The target is the bacterial toxin RelG: MTWTVEFDDSAAKELRKLDRQAQQEILKYFRERIATNNDPRCFGKPLSQNLTGLWRYRVRDYRMICTIEDHRLVVLVLQVGHRKKIYK

The starting nanobody, numbered sequentially along its chain: QVQLVETGGGLVQPGGSLRLSCTASGYTFSSYVMNWVRQAPGKGLEWLSGINQDGNIKYYVDSVKGRFTISRDNAKNTLYLQMNSLQPDDTAVYFCARSEELFDRDAMDYWGQGTQVTVSS

Backbone model:
Amino acid sequence: MTWTVEFDDSAAKELRKLDRQAQQEILKYFRERIATNNDPRCFGKPLSQNLTGLWRYRVRDYRMICTIEDHRLVVLVLQVGHRKKIYK
Amino acid sequence: QVQLVETGGGLVQPGGSLRLSCTASGYTFSSYVMNWVRQAPGKGLEWLSGINQDGNIKYYVDSVKGRFTISRDNAKNTLYLQMNSLQPDDTAVYFCARSEELFDRDAMDYWGQGTQVTVSS
Repeated sequence: MTWTVEFDDSAAKELRKLDRQAQQEILKYFRERIATNNDPRCFGKPLSQNLTGLWRYRVRDYRMICTIEDHRLVVLVLQVGHRKKIYK
Repeated sequence: QVQLVETGGGLVQPGGSLRLSCTASGYTFSSYVMNWVRQAPGKGLEWLSGINQDGNIKYYVDSVKGRFTISRDNAKNTLYLQMNSLQPDDTAVYFCARSEELFDRDAMDYWGQGTQVTVSS
């Protein structure tokens, strides 16, 4: 079973605002670690409170907020940003 | 020479489905990102979806998310767009386009001629 990563429109727009190296590192992270045959939960941190059901991944100072859709084997990226600005 | 040929367009009623194909030749298909772009009558180009070289990272614009599915078969040099729950505002010419990076819209270097999709009662 191979997981696929999808970006929603807002997350894609946020990613495109980062410098090119950050974009490449985040996409490489998803390609090599998340969009694989391993359980994507092993690499993430579940969020709690009013963010229950969401998961956070990180690459250097960047954070990616996702939901995990088991029935489609998809990790859906909802938000991408610098650690000081994400969650706002 | 690089060629991209779209097929599968046509006339469909609202709520219907179509599957578009884009057959690539003249290059190593698996080495490139592939994209679907549409142009509705009287409107500019709208980047709908992209898929990375391995087929495991995908993008969808909000207006088609949940209704359209991008996929590729690298053994057949073919890109697909499964379109479900079609509505009249999906009427457009649909193009496939090649790029080197998933989120670099300015890097689409080769385009097909397009296939017409018309959603009408």

All structures and binding outcomes here were predicted by computer, and none was measured.

The Y59L variant looked like a far worse binder than the starting design in the prediction. Y59, in the nanobody's CDR2, had rested against target D9 and A12 and hydrogen-bonded to D9. With leucine there, no reliable complex emerged. Leucine has neither the flat ring nor the hydroxyl, so plain hydrophobicity was probably not enough at this spot. The starting design remained the parent.

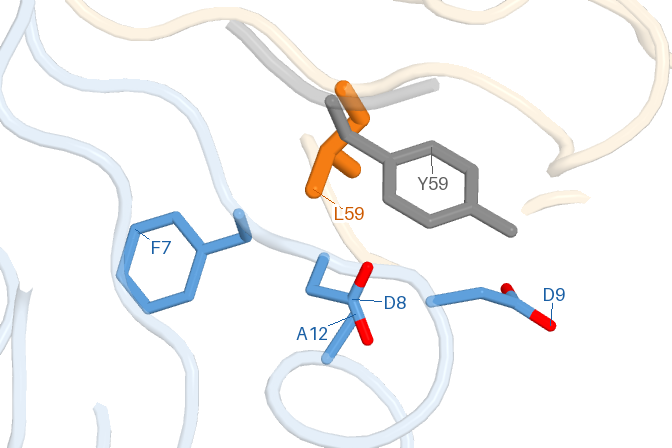
Y59L near target F7, D8, D9 and A12, with the old side chain in gray, the new one in orange and target residues in blue. Only one of the repeated predictions is pictured each time, with dashes for its possible hydrogen bonds; the discussion ignores those that don't recur across predictions.

Under I57L, the interface was predicted to become stronger, and this variant became the parent. Isoleucine at this CDR2 position had touched target F7, L27, F30 and R31, a largely hydrophobic patch. Leucine kept the last three and traded F7 for V5. Elsewhere, binder W47 met target R16 and binder L102 met target F7, while binder E101 lost its salt bridge to target R20. The gain may therefore have come from a small resettling of the interface as much as from the leucine's own contacts.

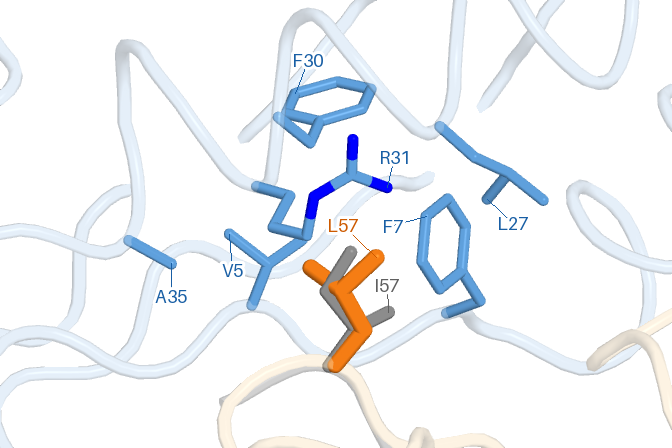
I57L among target V5, F7, L27, F30, R31 and A35.

With K58V/R105E, predicted binding was far worse, and the nanobody could not be placed with confidence. K58 in CDR2 had leaned on target T4 and paired its backbone with target V5 and F7, as neighboring strands do in a sheet. R105 in CDR3 had only grazed target R16. Valine usually suits a strand, and glutamate seems a natural partner for arginine, so the contacts did not explain the loss or show which swap caused it.

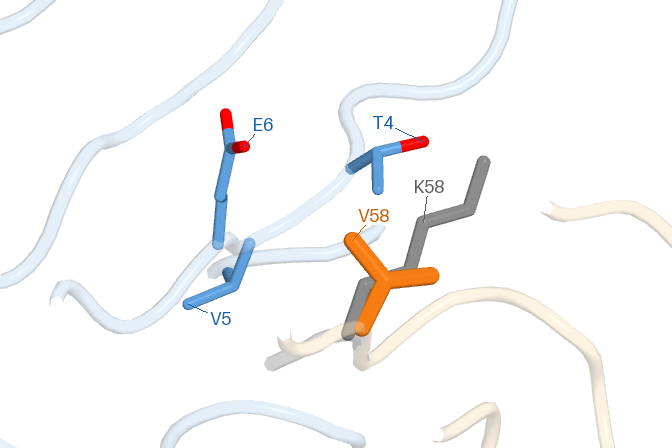
K58V beside target T4, V5 and E6.

The A107S variant looked like neither a better nor a worse binder than the parent when modelled. This CDR3 position made no lasting contact with the target as either alanine or serine, which fits a neutral result. The swap was not kept.

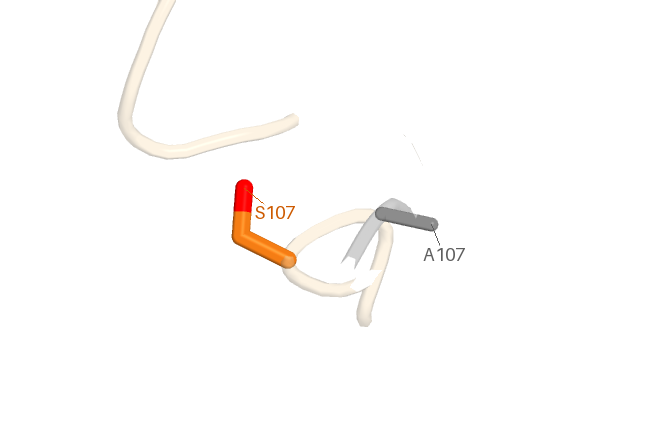
A107S, with no target residue near enough to be drawn.

Under V33A/K58W/E100N, the computed interface became stronger, and all three swaps were carried forward. Binder W58 preserved the backbone pairing with target V5 and F7 and the contact with T4, then added packing and a hydrogen bond with target E6. Tryptophan can do both because it has a broad ring bearing an NH donor. Binder L57 also reached target F7 and binder D62 gained a backbone hydrogen bond with target D9, while binder N56 lost its hydrogen bond to the backbone of target A35. Positions 33 in CDR1 and 100 in CDR3 had no steady target contact before or after. The visible changes centered on CDR2, but the benefit could not be assigned to one swap, since the other two might have altered loop shape.

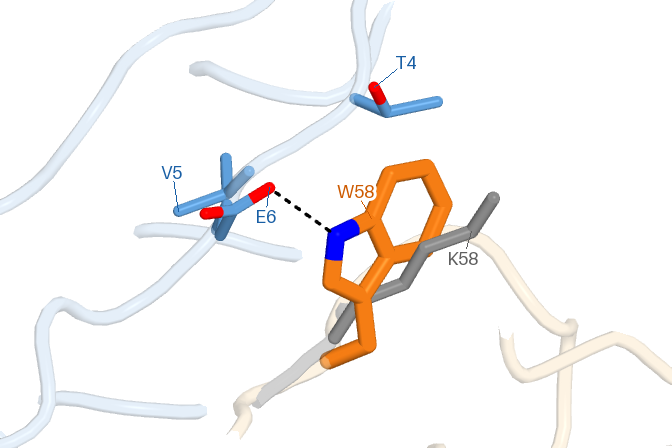
K58W beside target T4, V5 and E6.

With F103G, binding was predicted to be far worse. F103 in CDR3 had nestled among target F7, A12, L15, R16 and L27, touching both strand and helix residues. Glycine removed that whole side chain, and no dependable binding position was found. The likely cause was an emptied hydrophobic pocket, perhaps compounded by a floppier loop.

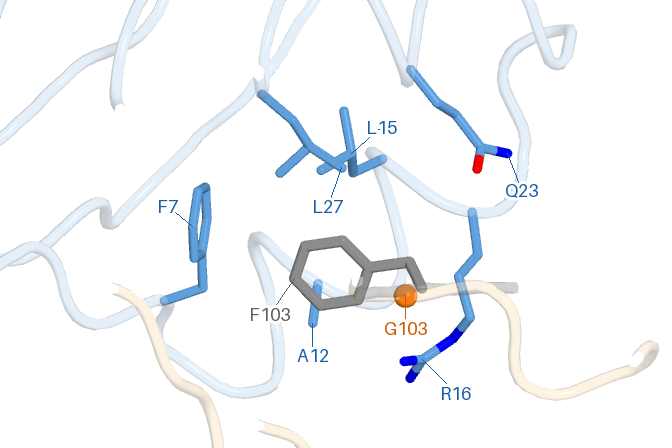
F103G laid onto the parent's pose, with target F7, A12, L15, R16, Q23 and L27.

The L57D/W58Q variant looked like a much poorer binder than the parent, with no convincing predicted complex. Binder L57 had covered target V5, F7, F30 and R31, and binder W58 had lain over target T4 and E6. Aspartate would bring a charge into a mostly greasy patch, a costly move even with an arginine nearby, while glutamine would offer less packing surface than tryptophan. Either swap could have done the damage.

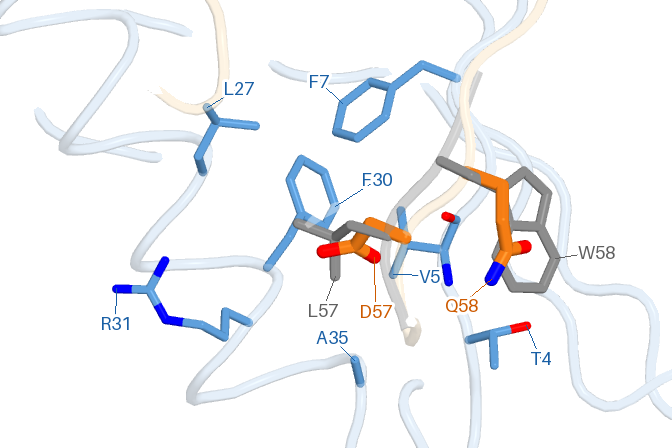
L57D/W58Q laid onto the parent's pose, with target T4, V5, F7, L27, F30, R31 and A35.

Under L57I/R105Y, the interface was expected to become weaker, so the parent stayed. Binder I57 touched the same target residues as leucine had. Y105 kept the packing on target R16 and replaced an arginine-to-arginine repulsion with a hydrogen bond. Binder D104 gained contact with target R20, while binder L102 lost target F7. Much of that sounds favorable, so the contacts did not readily account for the decline.

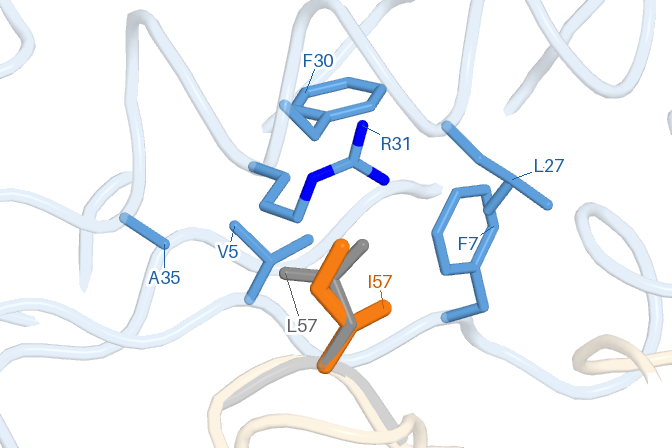
L57I among target V5, F7, L27, F30, R31 and A35.

With E101P/F103L, modelled binding was far worse and the nanobody's placement became uncertain. E101 in CDR3 had merely brushed target L27, but proline restricts the backbone and could have bent the loop carrying residue 103. Leucine at 103 was still hydrophobic, yet may have been too small to fill the space the phenyl ring had occupied. The two effects could not be separated.

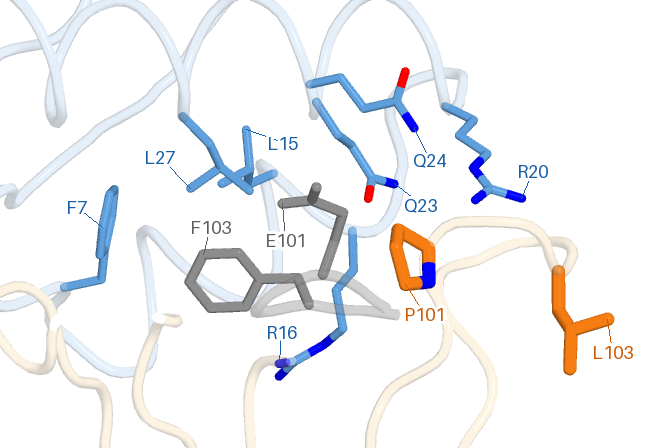
E101P/F103L laid onto the parent's pose, with target F7, L15, R16, R20, Q23, Q24 and L27.

The N56D/E101K variant came out of the prediction looking like a far worse binder, without a well-defined complex. N56 in CDR2 had made a backbone hydrogen bond with target V5 and rested on target A35. Aspartate would put a charge at the edge of that strand pairing, and lysine at 101 would put a positive charge near target R20. Both were plausible liabilities, and neither was tested alone.

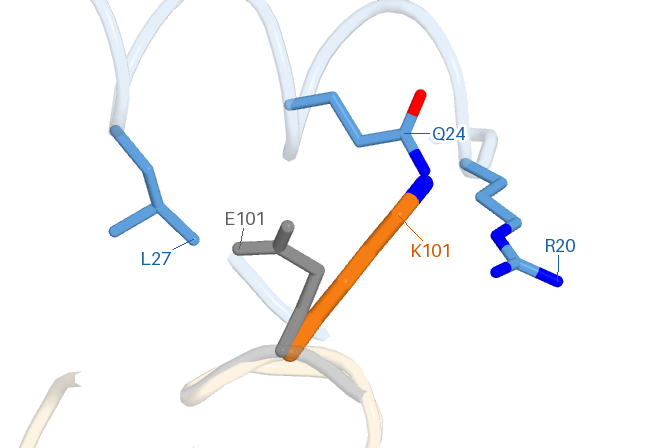
E101K laid onto the parent's pose, with target R20, Q24 and L27.

Under Y59F/E101T/F103W, the predicted interface became much weaker, although its contacts changed little. Binder F59 sat on target F7 and A12, as tyrosine did in this parent, and W103 touched the same pocket residues as F103. T101 skimmed target Q24 and L27, and binder D54 even gained a salt bridge with target R31. The larger ring at 103 may have fitted awkwardly, or the hydroxyl at 59 may have mattered, but the contacts did not settle it.

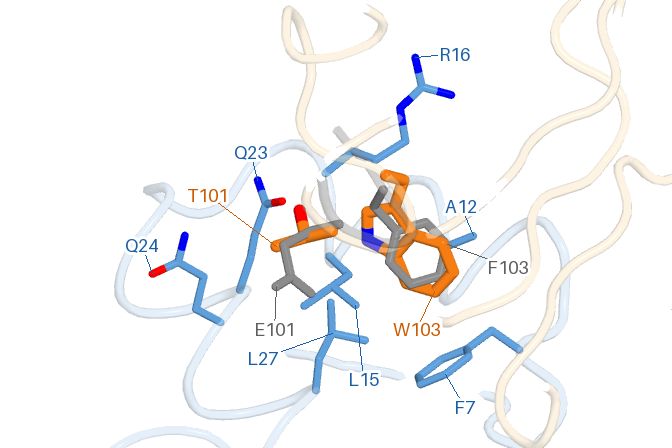
E101T/F103W with target F7, A12, L15, R16, Q23, Q24 and L27.

With F103N, computed binding was far worse, and no trustworthy complex formed. Asparagine is shorter than phenylalanine and its amide needs hydrogen-bond partners. The side chains of target F7, A12, L15 and L27 offer none, so the swap probably gave up the ring's packing for little in return.

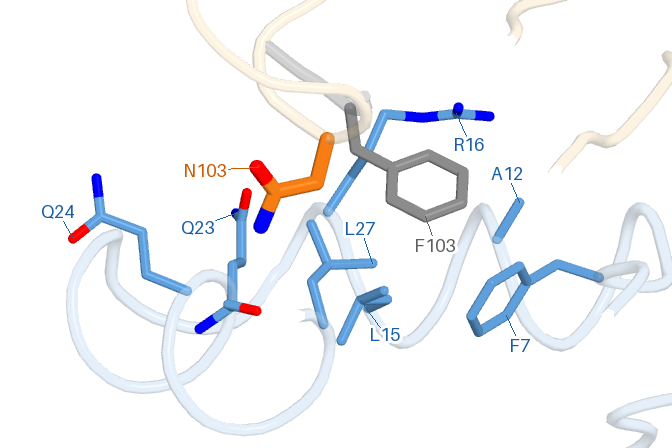
F103N laid onto the parent's pose, with target F7, A12, L15, R16, Q23, Q24 and L27.

The L57I/A107S variant looked like a better binder in the prediction and became the new parent. Binder I57 kept leucine's contacts with target V5, F7, F30 and R31, S107 made no steady target contact, and binder L102 lost its contact with target F7. None of this explained the gain. A107S had been neutral in an earlier parent, and isoleucine had lost to leucine in the starting design, so the effect of these swaps seemed to depend on the surrounding sequence.

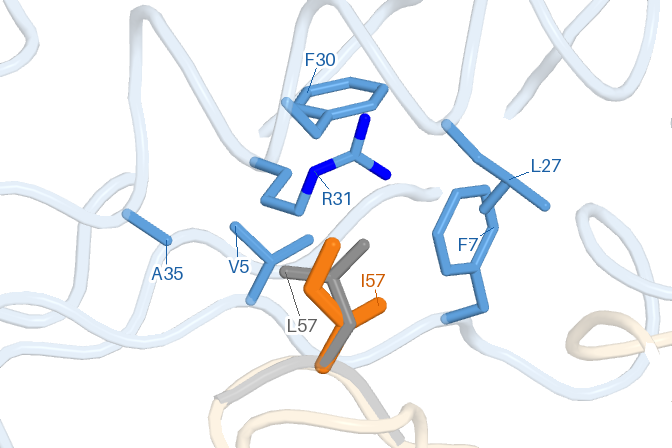
L57I with target V5, F7, L27, F30, R31 and A35 around it.

Under I57W, the interface was predicted to become far weaker, with no secure placement on the target. Isoleucine and leucine had both fitted against target V5, F7, F30 and R31. Tryptophan is also hydrophobic but much bulkier, which suggested a size limit here. Crowding at 57 could also have pried apart the backbone pairing made by binder residues 56 and 58.

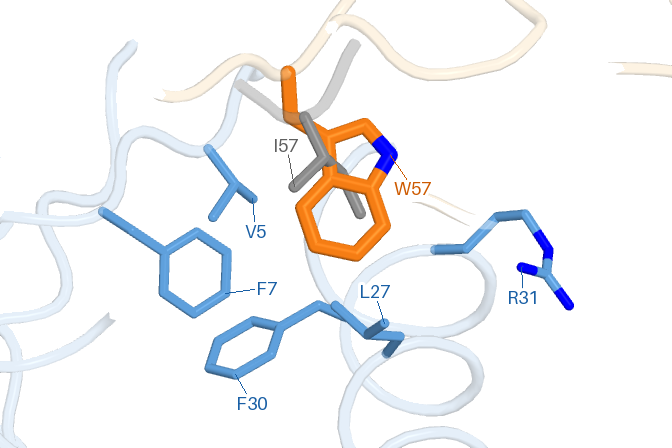
I57W among target V5, F7, L27, F30 and R31.

With N56W/F103Q/R105E, binding was expected to be far worse, and the complex was left unresolved. The variant put a large ring where binder N56 had met target A35, a polar amide in place of the F103 ring, and an acid near target R16. Given the single swaps at 103, glutamine was a reasonable suspect, though the other two could have contributed.

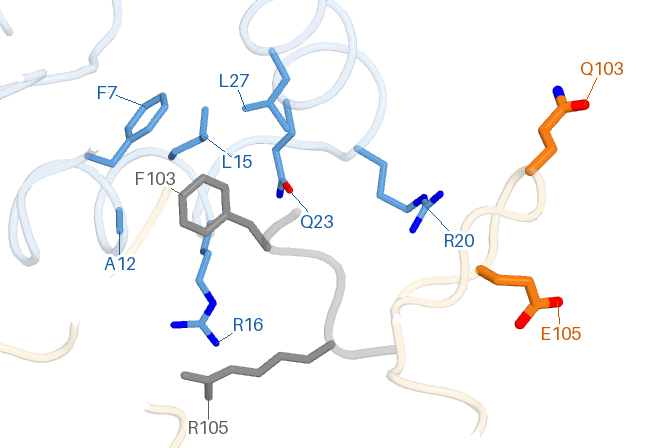
F103Q/R105E laid onto the parent's pose, with target F7, A12, L15, R16, R20, Q23 and L27.

The N56T/I57E/F103Y variant looked like a far worse binder when modelled, and had no clear binding position. Threonine added a branched side chain next to the backbone bond with target V5. Glutamate brought a charge to the patch around target F30, and tyrosine added a hydroxyl to the ring that had sat against target L15. Both hydrophobic contacts were changed at once, so this did not show whether tyrosine alone would be tolerated.

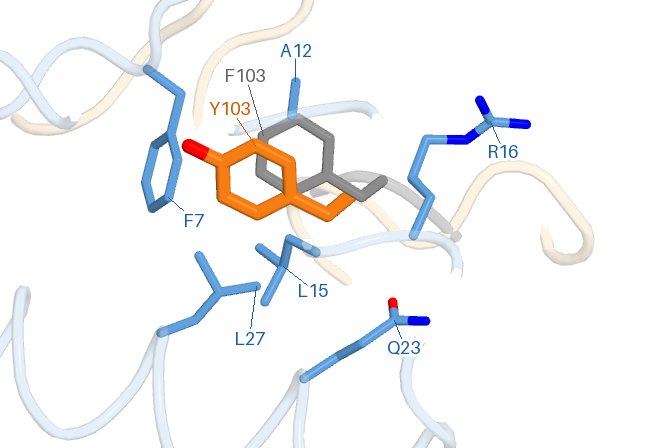
F103Y laid onto the parent's pose, with target F7, A12, L15, R16, Q23 and L27.

Under F103R, the computed interface became far weaker and no reliable arrangement was found. To take phenylalanine's place, arginine would have had to bury a positive charge among nonpolar side chains and next to target R16. Turning away would have left the pocket empty, and either option was likely to be costly.

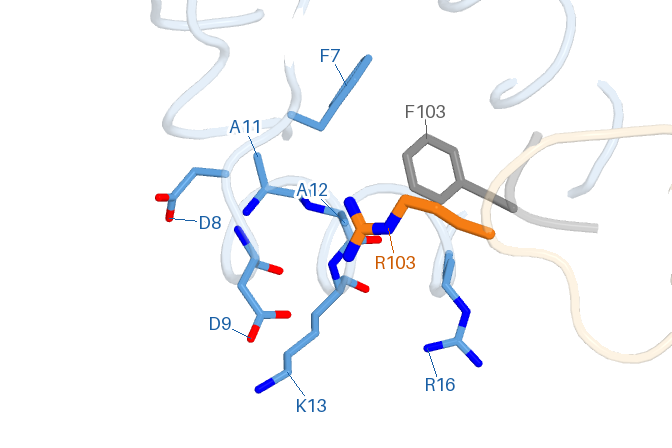
F103R laid onto the parent's pose, with target F7, D8, D9, A11, A12, K13 and R16.

With Y59Q/R105D, predicted binding was far worse, again without a dependable complex. Glutamine removed the binder ring that had lain on target F7 and A12, echoing the loss under Y59L. Aspartate at 105 might have attracted target R16, but its own effect was hidden in the pair.

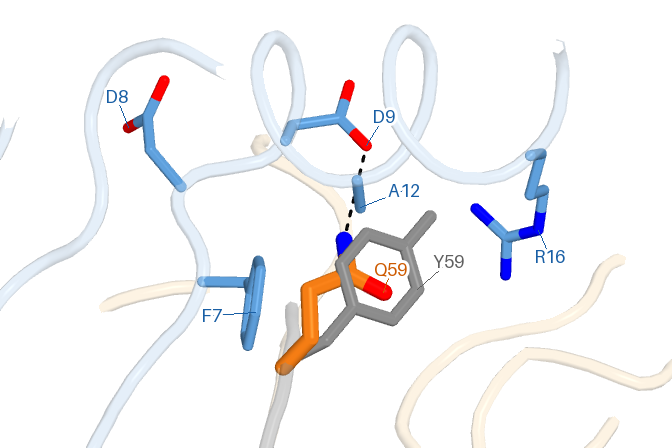
Y59Q near target F7, D8, D9, A12 and R16.

The best design overall was the parent established by L57I/A107S. Because position 57 had returned to isoleucine, it differed from the start by V33A/K58W/E100N/A107S. It was predicted to bind far better than the start, and its interface was modelled with confidence.

Its sequence: QVQLVETGGGLVQPGGSLRLSCTASGYTFSSYAMNWVRQAPGKGLEWLSGINQDGNIWYYVDSVKGRFTISRDNAKNTLYLQMNSLQPDDTAVYFCARSNELFDRDSMDYWGQGTQVTVSS

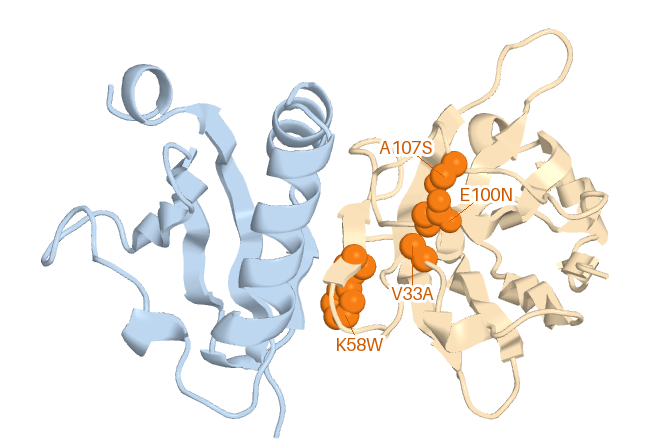
The whole final complex, with the target in pale blue, the binder in pale orange and the side chains of V33A/K58W/E100N/A107S as orange spheres.

For a RelG binder, the predictions favored a CDR2 that paired with the target's strand, supported by closely fitted hydrophobic side chains. Binder N56 and W58 supplied the backbone bonds to target V5 and F7, and tryptophan also engaged target T4 and E6, though its benefit was seen only together with V33A and E100N. Binder position 57 did best with isoleucine or leucine against target V5, F7, F30 and R31, and position 59 with tyrosine over target F7 and A12. In CDR3, the choice at 103 was phenylalanine, seated among target F7, A12, L15, R16 and L27. Around that core, binder K65 formed salt bridges with target E6 and D8, and binder D104 with target R20, although neither position was varied.

The predictions disfavored extra bulk at binder position 57, loss of the ring at 59, and tiny, polar or charged residues at 103. Acids at 57, other hydrophobic residues at 103 and all replacements at 56, 101 and 105 also fared poorly, but only in combined swaps, so those warnings are less certain. Charge matching alone was an unreliable guide: binder R105 sat close to target R16 in the best design, and no variant that removed this apparent repulsion was predicted to bind better.